# Side-chain swaps in a minibinder against a CinA domain protein

A single tyrosine is the only aromatic residue in the site considered here, a surface made mostly of loops and rich in glycine. The site belongs to a bacterial CinA domain protein, and its partner is a helical minibinder of 74 residues. All structures and outcomes are computed rather than measured, so the effects on binding may be mistaken.

Target sequence: MSAYPTIPDDVTLLEFARQTGQTLKNNGLKLVSAESCTGGWIGQIVTAISGSSAWYDCGFISYSNLSKQQLLRVQPQTLTQFGAVSEQIAREMAQGALTMSQAQVAVSVTGIAGPTGGSTEKPVGTVCFAWILENSSTTAANSKTCRFRGDREAIRRQSVATALQGILELLKNATSLSLA

Starting binder: SSVEEDVAELRRIVEEAGGPGEPEDEAGLEQMEEAIRANSPEFLKQAELVIAYLRENGLDELARRLEALARRRQ

Backbone model:
């Protein structure tokens, strides 16, 4: 059997979305998403959950580099230095999403879903994430670079799953540190 | 095939493979198109990466079409 990770199906994505929403709701937190390569899929899957307005504030689909700058205050120099697919940009996207919303938790996703746009250094399947929790008493953050396999749809699907799981991980660690 | 016929074929292959999508993907395709027009060896380097992607994902017909295009541009 291949060591490749299992590509999540729709049922799995919905289950991650339900868990994410329940956890956010239980902690009185709202989510904002900032998406590039996933094209709005995170927003779609979370809003498919009944009652999601209690824990989901809004989403940004910052597909172009200009929209990242204008909507999320991503810095032009960071784009020039690290490229749009970088943890540096993912962190700026997540912070911008928090600043421009009413949420306390942000997730950002930027990547190369292919079939073109890859390089030796950042092959097709390279996807960068950032997560930030920020409220009056707690600040937590994480970022991550993944190398997903599969076609464009599979890379995007794995990205949605990783984004949702990362929210759960961020909140689990913050709960251990006594959320306010 | 003319240069513009080869450029159009490249775009068709990428579209049938599900692209182009995000700005990095679109920029990659545009760079390959320019490389064909300039008769640049960069096209062959980039085509190799896309061919590997196509083969890994079971898109062998598209991979063969891109390989044929790459041979025409050598």
């Amino acid at each position: 059997m291949s060591a490749y990770p299992t590509i999540p199906d729709d049922v799995t994505l919905l289950e991650f979305a339900r868990q994410t929403g329940q956890t956010l709701k239980n902690n009185g937190l709202k989510l904002v998403s900032a998406e590039s390569c996933t094209g709005g899929w995170i927003g779609q899957i979370v809003t498919a959950i009944s009652g999601s307005s209690a824990w989901y504030d809004c989403g940004f689909i910052s597909y172009s580099n200009l929209s990242k700058q204008q909507l999320l205050r991503v810095q032009p120099q960071t784009l020039t230095q690290f490229g749009a697919v970088s943890e540096q940009i993912a962190r700026e996207m997540a912070q911008g999403a928090l600043t421009m919303s009413q949420a306390q938790v942000a997730v950002s996703v930027t990547g190369i879903a292919g079939p073109t746009g890859g390089s030796t250094e950042k092959p097709v399947g390279t996807v960068c994430f950032a997560w930030i929790l920020e409220n009056s008493s707690t600040t937590a953050a994480n970022s991550k670079t993944c190398r997903f396999r599969g076609d464009r749809e599979a890379i995007r699907r794995q990205s949605v799953a990783t984004a949702l799981q990362g929210i759960l991980e961020l909140l689990k660690n913050a709960t251990s540190l006594s959320l306010a | 095939s003319s240069v513009e016929e080869d450029v159009a074929e490249l775009r068709r292959i990428v579209e049938e493979a599900g692209g182009p999508g995000e700005p990095e993907d679109e920029a990659g395709l545009e760079q390959m198109e320019e490389a064909i027009r300039a008769n640049s060896p960069e096209f062959l380097k980039q085509a190799e990466l896309v061919i590997a992607y196509l083969r890994e994902n079971g898109l062998d017909e598209l991979a063969r079409r891109l390989e044929a295009l790459a041979r025409r541009r050598q």

At the start, the binder loop carrying E22 to D25 lies against target Y63, V85, A113, G114, T116 and R152. The binder's first helix meets target P115 and T116, while its third meets S119, P115, V124 and the stretch from G150 to R152. Every swap below is in the binder.

## E22G

Carrying E22G, the predicted complex appears about as stable as the starting one, which is retained. The glutamate packs against target Y63 and A113, hydrogen-bonds with both and forms a salt bridge with target R152, whereas glycine only grazes Y63. Binder D25 also loses its bridge to R152 and some bonding to target T116. New hydrogen bonds may compensate: the backbones of binder G19 and P20 engage R152, and D25 reaches the backbone of target G114.

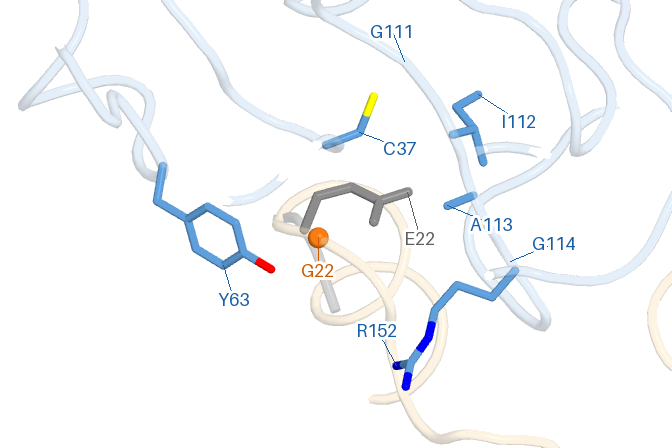
E22G near target Y63, A113 and R152, with the old side chain gray, the new one orange and target residues blue. The close-ups each come from a single predicted structure, whose polar contacts are dashed; the text counts only contacts that most of the models share.

## G18F and G19R

The pair G18F and G19R is predicted to be a large regression from the starting design. Both glycines lightly brush target P115, and G18 also R152. The variant cannot be placed reliably on the target. The loop may need glycine's small size or backbone freedom here, though the two swaps cannot be separated.

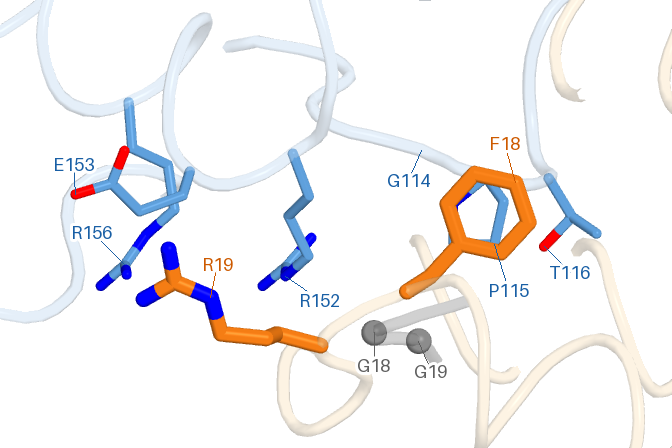
G18F and G19R, laid onto the earlier pose, near target P115, T116 and R152.

## P23M

When P23M is modelled, the complex is destabilized. Proline rests against target Y63, and with methionine no dependable binding arrangement emerges. The proline ring plausibly both stiffens the loop and offers the tyrosine a compact surface, which a flexible chain would not reproduce.

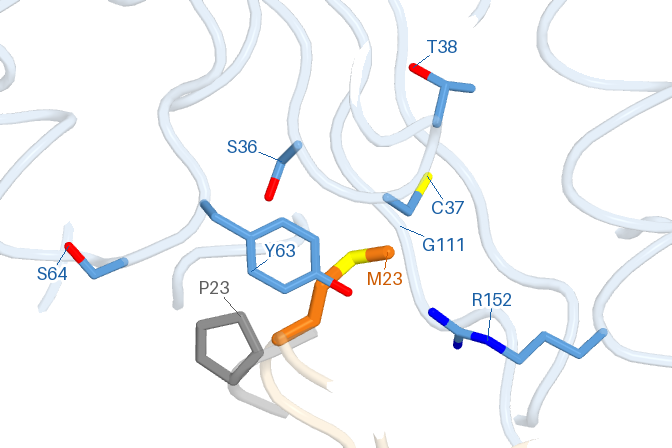
P23M, laid onto the earlier pose, near target C37, Y63 and S64.

## D25T and A52E

With D25T and A52E, the modelled complex appears more stable than the starting one, and both swaps are carried forward. Threonine keeps the aspartate's packing on target G114 and T116 and its backbone hydrogen bond to T116, but gives up the side-chain bonds and the salt bridge with target R152. Position 52, in the third helix, has no lasting target contact before or after. These contacts do not explain the gain, and neither swap can be credited alone.

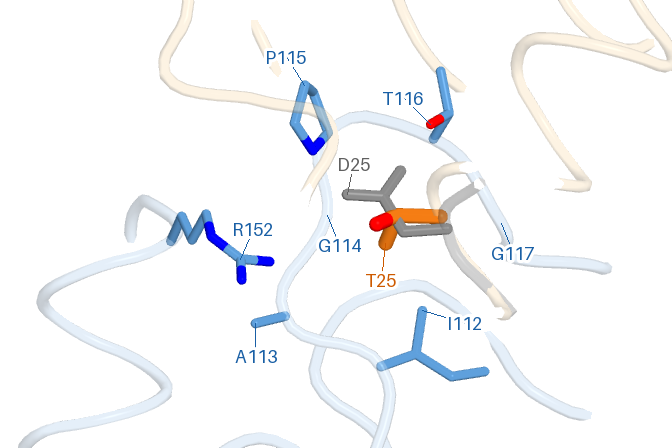
D25T near target G114, T116 and R152.

## E24D and L49F

Together, E24D and L49F give a predicted improvement on the best design so far, and both are kept. In the loop, the glutamate lies against target V85, while the shorter aspartate packs on target N65 and hydrogen-bonds to its backbone. In the third helix, leucine meets only target S119, whereas phenylalanine covers G118, S119 and T120. A flat ring may suit a stretch with so little side-chain bulk.

The surroundings adjust too. Binder A27 gains packing and a backbone-to-backbone hydrogen bond with target G117, and binder M32 settles on target T116. Binder E22 leaves target Y63, and T25 leaves target G114.

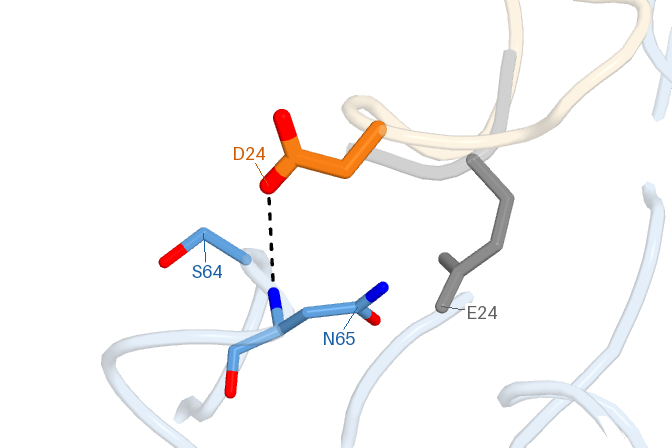
E24D, with the old binder laid onto the new pose, beside target S64 and N65.

## G21Q and E22F

Modelling G21Q with E22F strongly destabilizes the complex. In the best design so far, the backbone of G21 hydrogen-bonds to target Y63 and E22 packs on target C37. The variant finds no convincing position. Added bulk at two adjacent loop positions may be hard to accommodate, but either swap could be responsible.

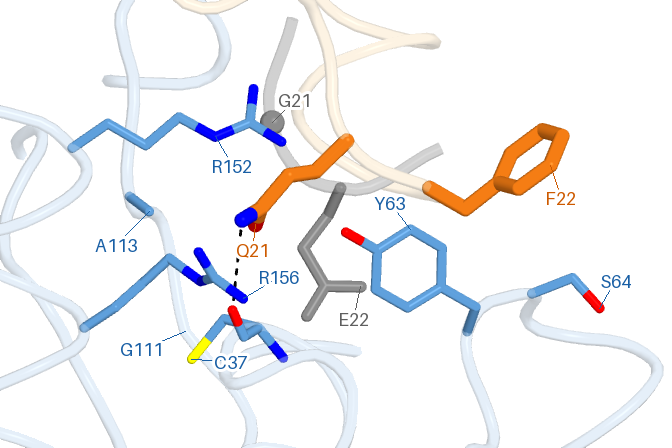
G21Q and E22F near target C37, Y63 and R152.

## F49N

Carrying F49N, the predicted complex appears far less stable than the best design so far. Asparagine still touches target G118 and S119 and adds a hydrogen bond to the G118 backbone, but it no longer reaches T120. This isolated swap suggests that the ring's broad nonpolar surface is worth more here than a polar bond.

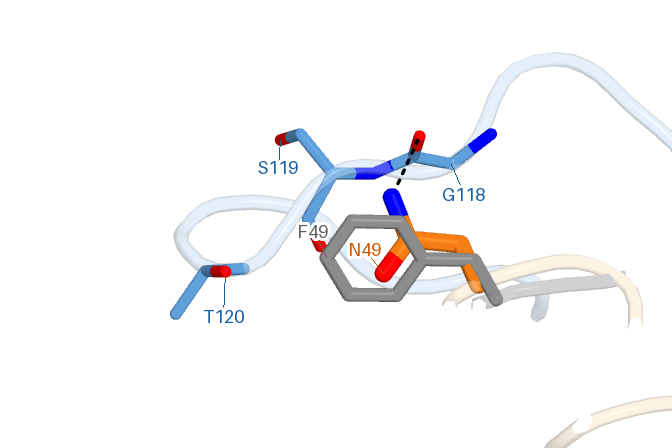
F49N against target G118, S119 and T120.

## P23L and D24N

The combination of P23L and D24N is computed to fall well behind the best design so far. It replaces the proline on target Y63 and neutralizes the aspartate bonded to the backbone of target N65, and the binder's placement becomes uncertain. This agrees with P23M, although the loss of the charge may contribute as well.

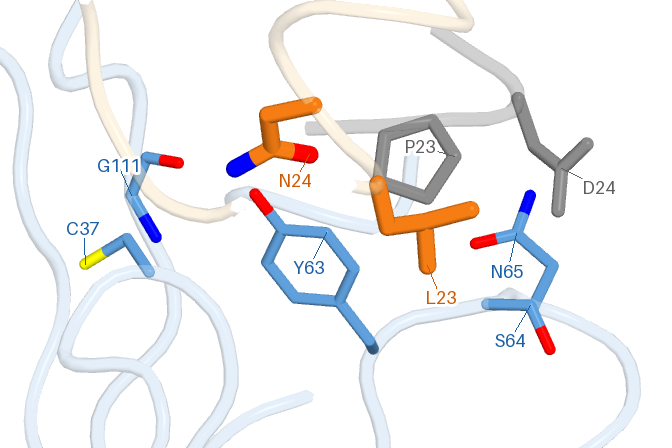
P23L and D24N, laid onto the earlier pose, near target Y63, S64 and N65.

## A27E

When A27E is modelled, the complex is destabilized. Alanine packs on target G117 and shares a backbone hydrogen bond with it, while glutamate makes no persistent contact. Binder D24 also lets go of target N65. Such a close approach of two backbones probably favors a small side chain.

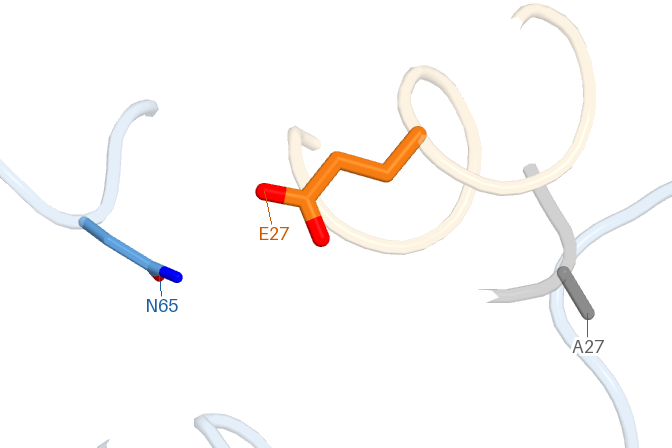
A27E, with the old binder laid onto the new pose, near target N65.

## E22M and T25F

With E22M and T25F, the computed complex appears much less stable than the best design so far. Beforehand, E22 lies on target C37 and T25 just skims target G117; afterwards, no trustworthy arrangement is found. Removing the charge or crowding the loop with a ring could each account for this.

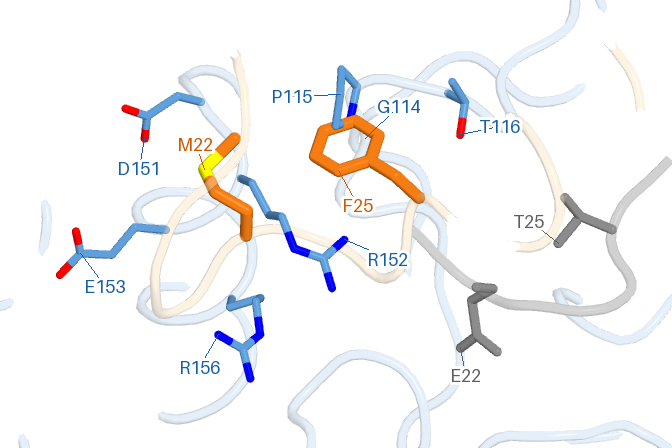
E22M and T25F, laid onto the earlier pose, near target G114, P115, T116 and R152.

## D24S

D24S is predicted to be a marked step back from the best design so far. Serine loses the hydrogen bond and packing with target N65 and only brushes target G111 and G117. Binder A27 and M32 release target G117 and T116, while binder E22 and T25 return to target Y63 and G114. This reverses the shifts that came with E24D and L49F, suggesting that the aspartate holds the loop in its newer arrangement.

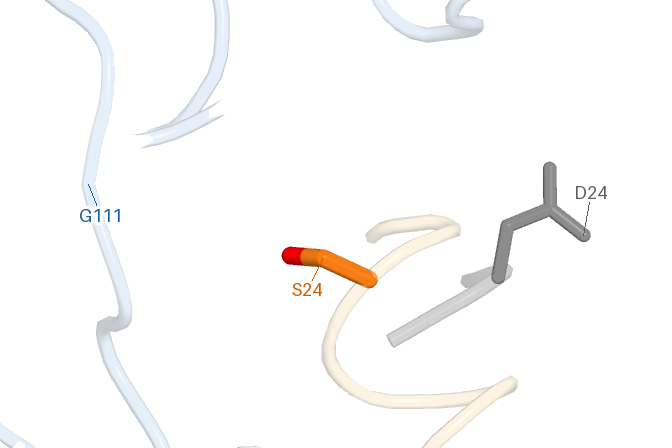
D24S, with the old binder laid onto the new pose, near target G111.

## R64E

Modelling R64E stabilizes the complex, and this variant becomes the best design so far. Neither arginine nor glutamate makes steady target contact from this position in the fourth helix. The only gain is packing of binder E22 on target A113. The charge reversal may act indirectly, through the fold or long-range electrostatics, but the contacts do not establish how.

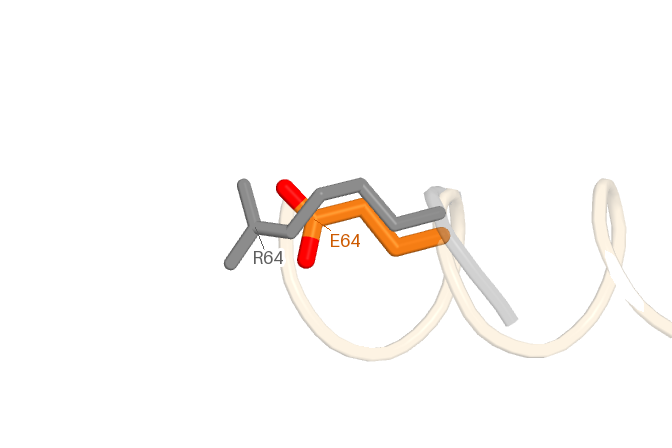
R64E, with no target residue close enough to be drawn.

## D24E and A27E

Carrying D24E and A27E, the predicted complex appears far less stable than the best design so far. Position 24 moves from target N65 back to V85, and position 27 loses target G117. Binder P20, L29 and M32 all disengage from target T116, and the renewed contacts of binder E22 with target Y63 and T25 with target G114 do not make up for it. Keeping the charge at 24 seems insufficient to preserve the N65 bond, though A27E also disrupts that bond by itself.

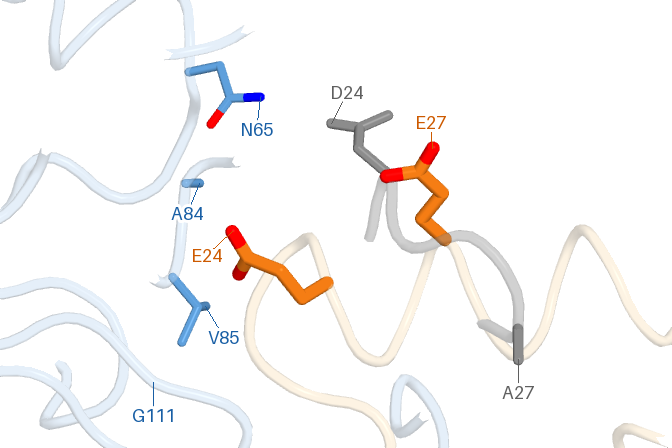
D24E and A27E, with the old binder laid onto the new pose, near target N65 and V85.

## A27E and Q31E

A27E paired with Q31E is a large predicted regression from the best design so far. Glutamate at 27 again forfeits target G117 and merely grazes target N65, while position 31, in the second helix, has no regular target contact in either form. Binder T25 gains a backbone hydrogen bond to target T116, but binder P20 loses its own, and E22 detaches from target A113. The result fits a preference for alanine at 27, leaving the share of Q31E unknown.

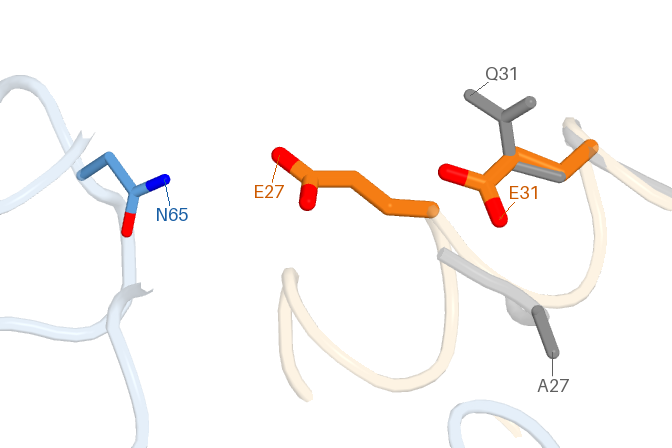
A27E and Q31E, with the old binder laid onto the new pose, near target N65.

## P20E and Y53F

When P20E and Y53F are modelled together, the complex is strongly destabilized. Phenylalanine keeps the tyrosine's packing on target P115, V124 and D151, but lacks the hydroxyl that bonds to the backbone of target R152. In the loop, the proline's backbone bond to target T116 gives way to a glancing contact. Binder G21 and L29 also lose their backbone bonds to target Y63 and T116, respectively. Both loop rigidity and the hydroxyl may matter, but their effects are not separated.

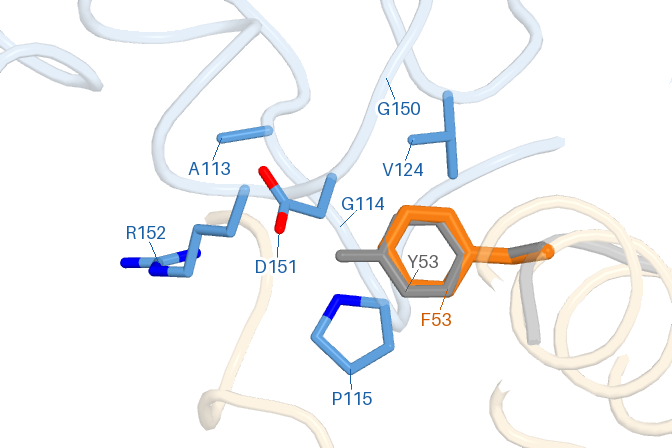
Y53F near target P115, V124, D151 and R152.

## The design carrying E24D, D25T, L49F, A52E and R64E

The best design overall is the one obtained with R64E. It is predicted to bind far better than the starting design, and its interface is modelled with confidence.

Final binder: SSVEEDVAELRRIVEEAGGPGEPDTEAGLEQMEEAIRANSPEFLKQAEFVIEYLRENGLDELAERLEALARRRQ

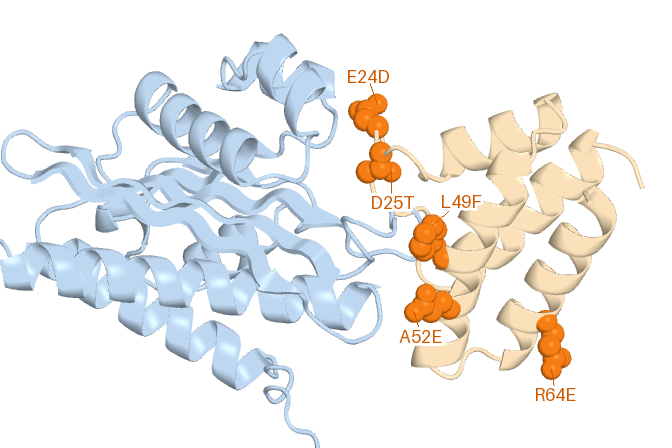
The final complex, with the target pale blue, the binder pale orange and the side chains that differ from the start as orange spheres.

The predictions favor a binder loop that fits closely against the target's loops and bonds largely through backbone atoms. They support proline at 23 against target Y63, aspartate at 24 to reach the backbone of target N65, and a small alanine at 27 against target G117. Binder P20 and G21 add backbone bonds to target T116 and Y63. Binder E22 packs on target C37, I112 and A113 and pairs with R152, although glycine is tolerated there in the starting design.

From the helices, the predictions favor a broad aromatic side chain at 49 over target G118 to T120. Binder V14, A17, M32 and V50 provide nonpolar packing around target P115 and T116. Tyrosine at 53 supplies both packing and a bond to the target R152 backbone, and N57 bonds to the backbones of target G150 and D151, though neither is tested alone. Away from the interface, glutamate is preferred to arginine at binder position 64.

The models disfavor replacing P23, or placing serine at 24, glutamate at 27 or asparagine at 49. On the evidence of paired swaps only, they also argue against bulky side chains at the loop glycines and at positions 22 and 25.